Client: How does an antibody grip a surface where acidic and basic side chains lie among hydrophobic ones and loop backbone? Covering a polar group costs it its water, so the binder must offer something in return. My target is a YdhG-like domain-containing protein, and my binder is an Fv.

Target sequence: MSDVQAYLDALPSVTRDSIDALRSIVKAAGPDLHESIKWNAPSFALDCEDRITLGVERKGGVRAVLHRGSKRVEDHFTFDDPDGLAKWPSPDRGVLIFADASAVNANRQSLKILFTRWLEATH

Starting Fv: VH: DVKLVESGGGLVKLGGSLKLSCAASGFEFLLYSMSWVRQTPEKRLELVATIGVSGNTTYHPDTMKGRFTISRDNAKNTLYLQMSSLKSEDTALYYCARVSLFRGLAMDYWGQGTTLTVSS VL: DVVMTQTPLSLPVSLGDPASISCRSSQSVVNKNGINYLHWYLQKPGQSPKLLIYKASNRASGVPDKFSGSGSGTDFTLKISRVEAEDQGVYFCSQSLQNPYTFGGGTKLEIK

Structure prediction before any mutation:
């Protein structure tokens, strides 16, 4: 049993469905991403750099975090989110929050495009 | 099976214009960056342009800048190269290539190419 | 631009013998995580290029294990353990760390 499967097995079924919906979209955007548990949640790495990390919200929702890993790089990075799918506490950190799997899947195509663009911009 | 088919090449006069197309099939086109690469009569390979998955991010080498424009139509699974102000050194076989982010931006599939000849 | 220099330009090889092709870049093609953005392509006579090796040492799908890549930074090598007739063509190295992506001048491998 992988660490990711153990994480999923420990979730309530509604939350697991929501995390699995996000995982499905991330995998569709980046089929060769390496998935592992980082920061107590599924995290997806491109070339050993974590770029998309999932999580559970305190009120039962789920999140996806777009980021450039734990190492800080001072540069003039910019990224456009024209559909406003994420909140951006910094130019290189985007936080998407969803109440459930239905909300995730309602945005499936837009999320797939956003995640693919994120991976492209941050490789 | 991944398939890339270029078209639109031909004979064009100096200073002329031409638009190349590349029809893609066998993969989810909107998820891949794409490129145009040309092979000169001396058999050298040169990047002509790259384009990101959404079509919003492009790169053109300085020698093509202002003369060539890469674009894509994700609804039609088609990549384009608009060429203008053509010079004799633009004579080449033009390839469409798929860029693989996970293979280090290697061009993992190439079309058969379409030939552009620029005459005086 | 990153200049890619291949040697030799022409490589006649006896059938069944090994072959080795060198590629040198004018600048490092290694990113901050140690990933070499160096690739090898084979263009067989009358065909378009095909990806052979990516990230210096990884074989593309369907590429036989007689092909191996090695090297890091600025110096890279492609080796073919036993050359067969279907291996004839022009081998190109390429870097994708910096735009424009650039290609070596090619090495023509022929059975003598």
């Amino acid at each position: 049993m992988s660490d990711v499967q153990a994480y999923l097995d420990a979730l309530p079924s509604v939350t697991r469905d929501s995390i699995d919906a996000l995982r499905s979209i991330v995998k569709a955007a980046g089929p060769d991403l390496h998935e592992s548990i980082k920061w107590n949640a599924p995290s997806f790495a491109l070339d050993c750099e974590d770029r998309i990390t999932l999580g559970v919200e305190r009120k039962g929702g789920v999140r996806a975090v777009l980021h450039r890993g734990s190492k800080r790089v001072e540069d003039h990075f910019t990224f456009d989110d024209p559909d406003g799918l994420a909140k951006w506490p910094s130019p290189d950190r985007g936080v998407l929050i969803f109440a459930d799997a239905s909300a995730v899947n309602a945005n499936r195509q837009s999320l797939k495009i956003l995640f693919t663009r994120w991976l492209e911009a941050t490789h | 099976d991944v398939k890339l088919v270029e078209s639109g090449g031909g004979l064009v006069k100096l200073g002329g214009s031409l638009k190349l197309s590349c029809a893609a099939s066998g993969f989810e086109f909107l998820l891949y960056s794409m490129s145009w690469v040309r092979q000169t009569p001396e058999k050298r390979l040169e990047l002509v342009a790259t384009i990101g998955v959404s079509g919003n991010t492009t790169y053109h080498p300085d020698t093509m800048k202002g003369r060539f424009t890469i674009s894509r139509d994700n609804a039609k699974n088609t990549l384009y190269l608009q060429m203008s102000s053509l010079k004799s050194e633009d004579t080449a076989l033009y390839y469409c290539a798929r860029v693989s982010l996970f293979r280090g931006l290697a061009m993992d599939y190439w079309g058969q190419g379409t030939t552009l000849t620029v005459s005086s | 631009d990153v200049v890619m220099t291949q040697t030799p330009l022409s490589l006649p090889v006896s059938l069944g013998d090994p072959a080795s092709i060198s590629c040198r870049s004018s600048q490092s093609v290694v990113n901050k995580n140690g990933i070499n953005y160096l690739h090898w392509y084979l263009q067989k006579p009358g065909q378009s290029p095909k990806l052979l090796i990516y990230k210096a040492s990884n074989r593309a799908s369907g590429v036989p294990d007689k092909f191996s890549g090695s090297g890091s930074g600025t110096d890279f090598t492609l080796k073919i353990s036993r050359v067969e007739a279907e291996d004839q063509g022009v081998y190109f190295c390429s870097q994708s760390l910096q735009n424009p992506y650039t290609f070596g001048g090619g090495t023509k491998l022929e059975i003598k």

Consultant: Every structure and every effect on binding here comes from computation rather than measurement. Numbering is sequential along each chain, with no antibody scheme. Binder residues carry HC for heavy chain or LC for light chain, and all others are the target's.

At the start, the HC loops cover a helical stretch from K112 to E120 and reach the loop around G30. The LC faces the acidic D47 and E49. This design is our first baseline.

Client: What does HC L30E do in CDR-H1?

Consultant: Predicted binding is about the same. The leucine rests against I113, while the glutamate hydrogen bonds to Q109, one helical turn away. Trading a hydrophobic contact for a polar one seems to break even, and the baseline stays.

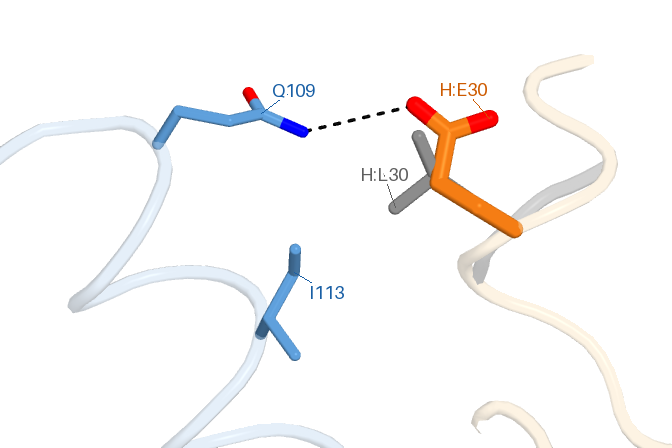
HC L30E near Q109 and I113, with the old side chain gray, the new one orange and target residues blue. Only one of the repeated predictions is pictured each time, with dashes for its possible hydrogen bonds; some don't hold up in repeat predictions, and the text doesn't count them.

Client: And LC K32M, in CDR-L1?

Consultant: The modelled interaction gets much weaker. The lysine only grazes E49, yet the mutant has no reliable placement on the target. Losing a positive charge beside an acidic patch may matter, though so faint a contact hardly explains so large an effect.

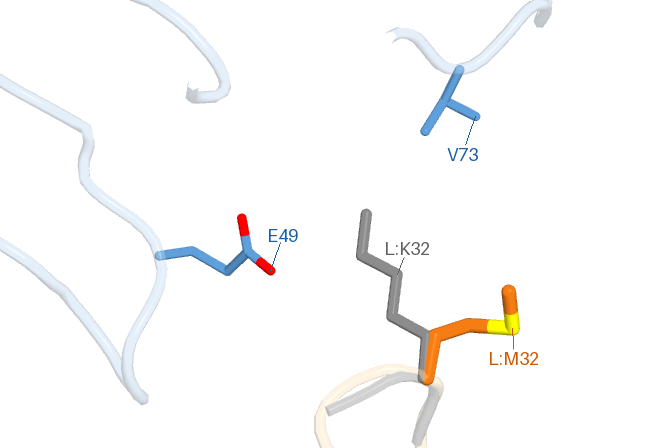
LC K32M laid onto the baseline's pose, near target E49 and V73.

Client: How does HC F102T fare in CDR-H3?

Consultant: It outperforms the baseline in silico by a wide margin. The phenylalanine lies against G30, D32, L33 and L46. Threonine gives up L46, keeps the others, and adds P31, hydrogen bonding to its backbone. LC N33 also gains contact with C48. A small side chain with a hydroxyl probably suits this loop because it can satisfy backbone that a phenyl ring only covers. This mutant becomes the baseline.

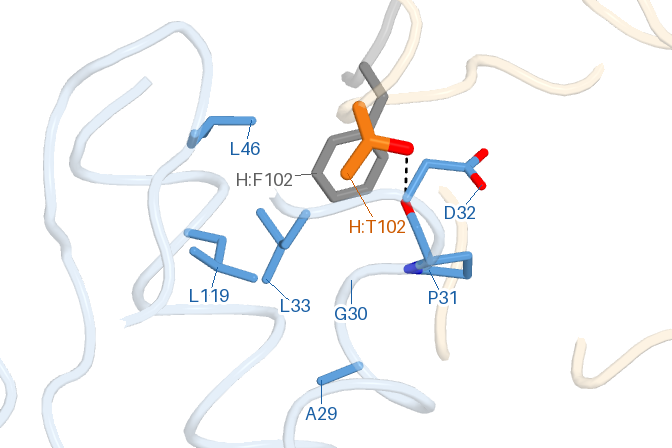
HC F102T beside the target segment from A29 to L33, with L46 and L119.

Client: What about LC Y37L, in CDR-L1?

Consultant: The predicted effect is negative. Tyrosine hydrogen bonds to D47 and leans on H123, whereas leucine, shorter and without a hydroxyl, holds neither. The neighbors suffer too: LC K32 loses the salt bridge it makes with E49 in this baseline and sits near the like-charged R51, while LC N33 loses its C48 contact and its hydrogen bond to E49. The tyrosine may help position the whole loop.

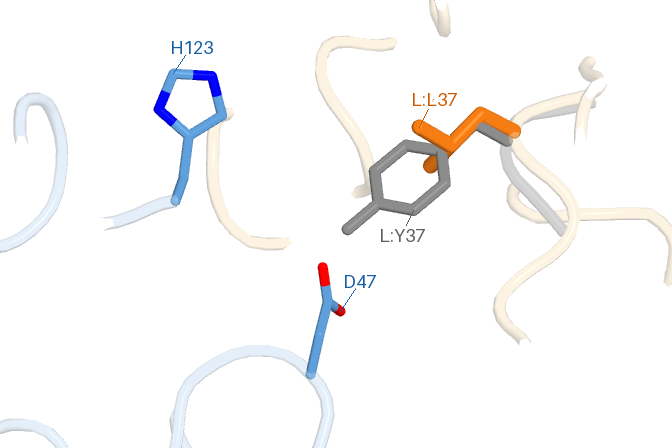
LC Y37L with target D47 and H123.

Client: What happens with LC N31D, in the same loop?

Consultant: Predicted binding is far weaker. The asparagine has no lasting target contact, and the mutant yields no trustworthy complex, so contacts don't explain it. A new negative charge might be repelled by D47 and E49, or might disturb the loop's shape.

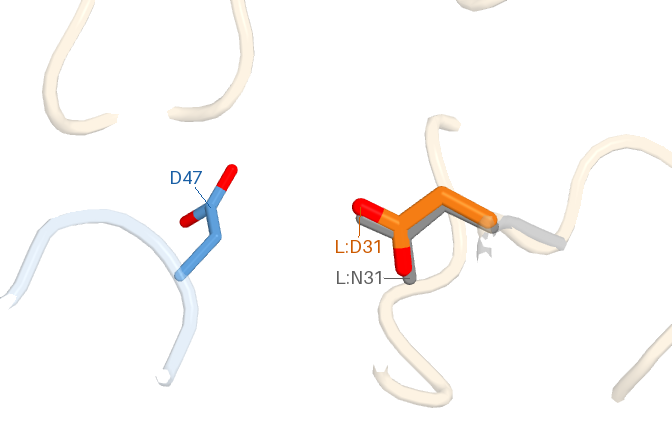
LC N31D superimposed on the baseline's pose, near target D47.

Client: Suppose HC T102G is combined with LC Y37A?

Consultant: The pair underperforms badly in silico, leaving the bound arrangement uncertain. Glycine removes the side chain that bonds to the P31 backbone, and alanine removes the ring and hydroxyl that meet H123 and D47. Both losses plausibly hurt, but their shares can't be separated.

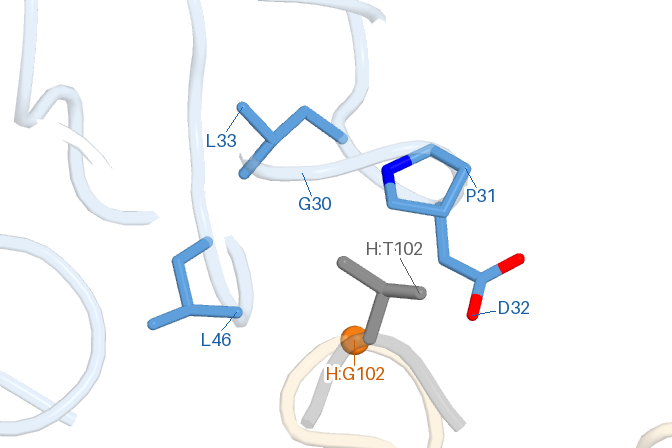
HC T102G, one edit of the pair, with target G30 through L33 and L46.

Client: And HC L31F in CDR-H1 with LC I35Y in CDR-L1?

Consultant: The predicted effect is strongly negative. In the baseline, HC L31 nestles against K112 and T116, and LC I35 against D47. The mutant has no dependable pose to inspect. One or both aromatic rings may be too bulky for spaces that aliphatic side chains fit.

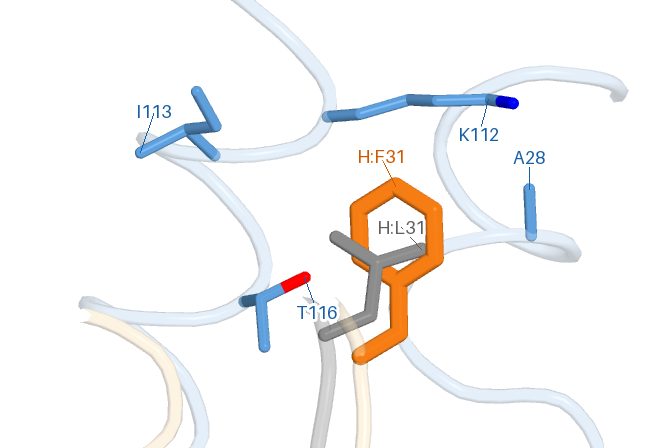
HC L31F, one edit of the pair, among target A28, K112, I113 and T116.

Client: What comes of HC R103I in CDR-H3 together with LC Y37S?

Consultant: The modelled interaction becomes far weaker, and no convincing complex emerges. Isoleucine cannot replace the arginine's salt bridge to D32. Serine has a hydroxyl, but is probably too short to reach D47 and H123 as tyrosine does. Either edit could be responsible, and the baseline still carries only HC F102T.

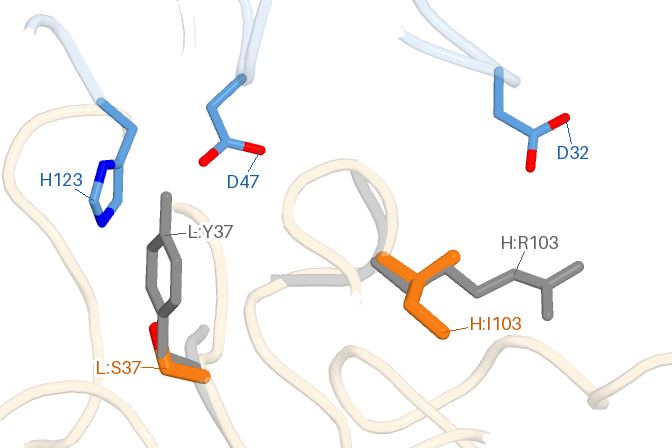
LC Y37S and HC R103I with target D32, D47 and H123.

Client: How about HC G52K in CDR-H2 with LC N33H in CDR-L1?

Consultant: Predicted binding is stronger, and both edits enter the baseline. The glycine scarcely reaches E120, while lysine lies against it, bringing positive charge near that acid, although no salt bridge appears. Histidine keeps the asparagine's contacts with C48 and E49, including the hydrogen bond to E49, but drops a bond to the D47 backbone. HC V53 also loses contact with R117. Fuller coverage of E120 could outweigh those losses, but neither edit can be credited alone.

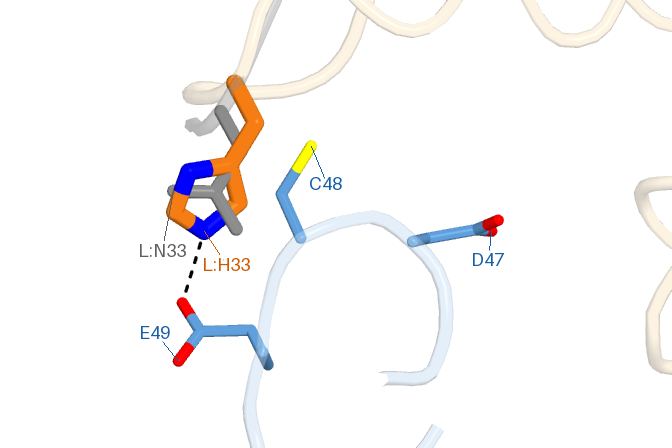
LC N33H, one edit of the pair, beside target D47, C48 and E49.

Client: What does HC S54N do in CDR-H2?

Consultant: The predicted effect is neutral. Serine brushes E120 in this baseline, and asparagine brushes R117 instead. One marginal contact replaces another, and the serine stays.

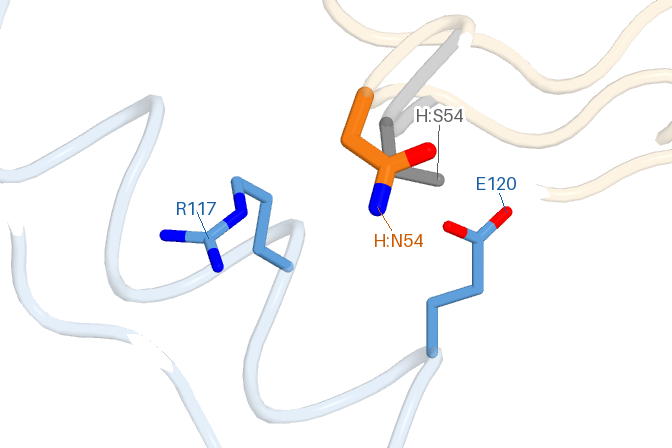
HC S54N near target R117 and E120.

Client: And HC S33L in CDR-H1 with HC R103K?

Consultant: The modelled interaction is essentially unchanged. Leucine replaces the serine's hydrogen bond to E120 with simple packing, and lysine preserves the salt bridge to D32. That suggests either positive side chain can serve D32, though the two edits might offset each other. Neither is kept.

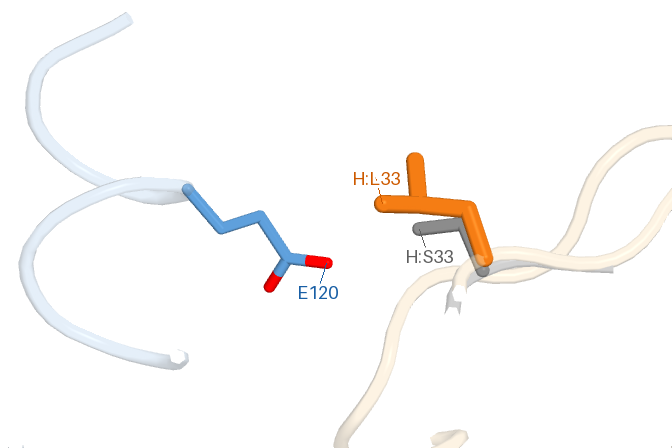
HC S33L, one edit of the pair, beside target E120.

Client: How does LC K32Y compare?

Consultant: It underperforms in silico. The lysine's salt bridge with E49 becomes a hydrogen bond from tyrosine, which also touches K71. The added contact apparently fails to repay the lost charge pairing, a reading that fits the methionine mutant as well.

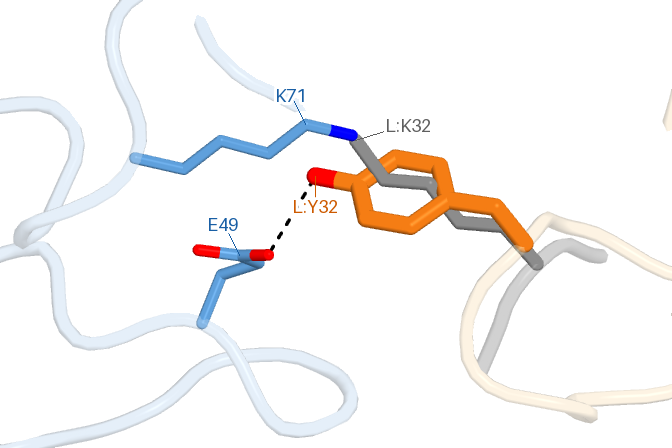
LC K32Y with target E49 and K71.

Client: What if HC L30E is made on the current baseline?

Consultant: This time the modelled interaction gets stronger, and the edit is carried forward. The exchange looks just as before, with packing against I113 giving way to a hydrogen bond to Q109, so the local contacts don't account for the difference. The baseline has since gained HC F102T, HC G52K and LC N33H, which suggests that an edit's value depends on the rest of the design.

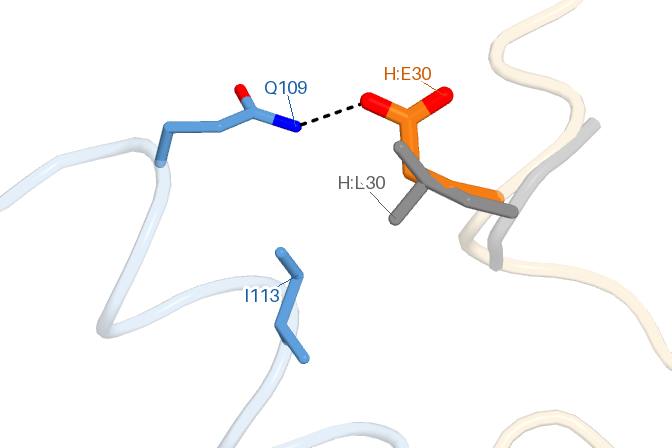
HC L30E in this baseline, near target Q109 and I113.

Client: What about HC S54H?

Consultant: Predicted binding is weaker. In the new baseline, the serine hydrogen bonds to E120 through both its backbone and its side chain. Histidine settles against I113 and R117 instead. The bond from HC S33 to E120 and the salt bridge from LC K32 to E49 also vanish, so accommodating the ring may shift the binder more widely.

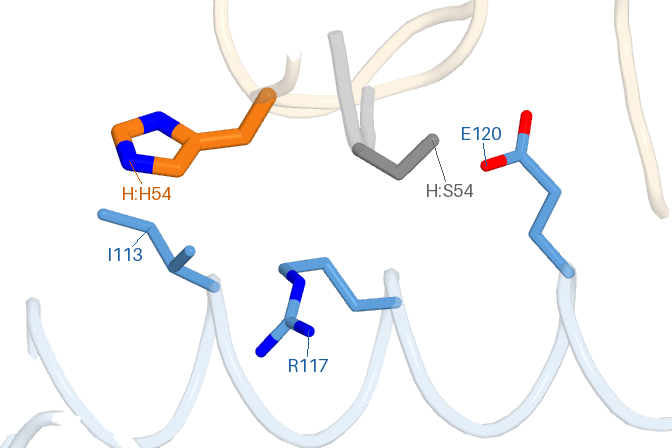
HC S54H among target I113, R117 and E120.

Client: And HC S54G?

Consultant: That mutant also underperforms in silico. Glycine loses both bonds to E120 and finds no stable contact. It has no hydroxyl, and its flexibility may loosen the backbone bond. Asparagine's earlier neutral result comes from a baseline where the serine has no such bonds to lose.

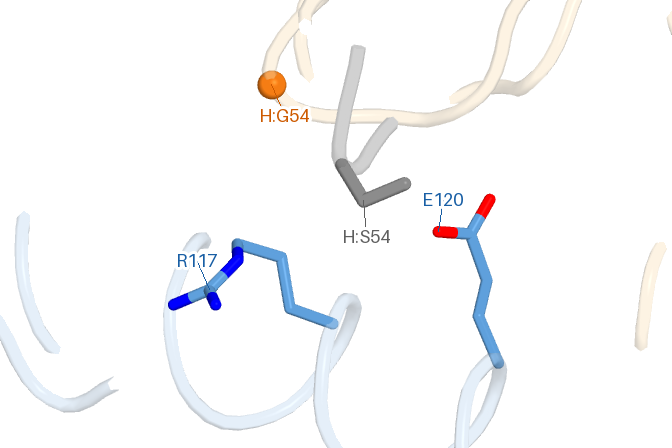
HC S54G near target R117 and E120.

Client: What is the effect of HC Y32W, in CDR-H1?

Consultant: The predicted effect is negative. Tyrosine only skims P31, and tryptophan makes no persistent target contact, but HC S54 loses both hydrogen bonds to E120. The larger ring may act indirectly by displacing the neighboring loops.

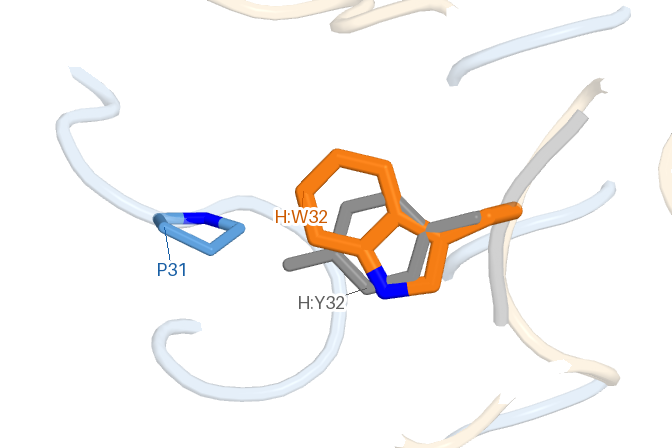
HC Y32W near target P31.

Client: Which design comes out best overall?

Consultant: The baseline carrying HC L30E, HC G52K, HC F102T and LC N33H. Its predicted binding is far stronger than the starting design's, and its interface is modelled with confidence.

Final Fv: VH: DVKLVESGGGLVKLGGSLKLSCAASGFEFELYSMSWVRQTPEKRLELVATIKVSGNTTYHPDTMKGRFTISRDNAKNTLYLQMSSLKSEDTALYYCARVSLTRGLAMDYWGQGTTLTVSS VL: DVVMTQTPLSLPVSLGDPASISCRSSQSVVNKHGINYLHWYLQKPGQSPKLLIYKASNRASGVPDKFSGSGSGTDFTLKISRVEAEDQGVYFCSQSLQNPYTFGGGTKLEIK

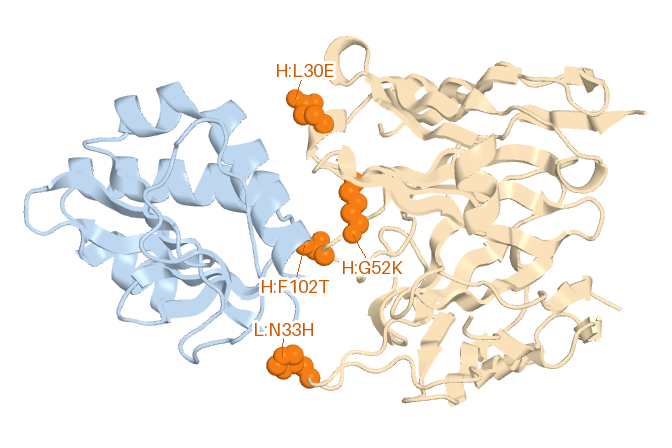
The whole final complex, with the target pale blue, the binder pale orange and the side chains that differ from the start as orange spheres.

Client: So what does this target want from a binder?

Consultant: The predictions favor well-placed polar partners around a compact aliphatic core. In that core, HC L101 meets L46, L119, E120 and H123, HC L105 covers H123, and HC L31 and HC V53 lie along the helix. Those roles rest on modelled contacts, since no mutant isolates them.

At the loop around P31, the predictions favor a small hydrogen bonding residue, HC T102, beside a positive charge at HC position 103 for D32. On the helix, they favor the acidic HC E28 and HC E30 facing Q109, with HC E28 also pairing with K112. Further along, E120 takes hydrogen bonds from HC S33, HC S54 and the HC V53 backbone, with HC K52 alongside. For the acidic patch, they favor LC K32 and LC H33 at E49, and LC I35, LC Y37 and LC K55 at D47.

They disfavor removing the charge at LC K32, adding an acid at LC N31, shortening LC Y37, or replacing HC S54 once it bonds to E120. They also argue against extra aromatic bulk at HC Y32, or at HC L31 and LC I35 together. Even residues with little direct contact deserve care, because changing them can undo modelled bonds elsewhere.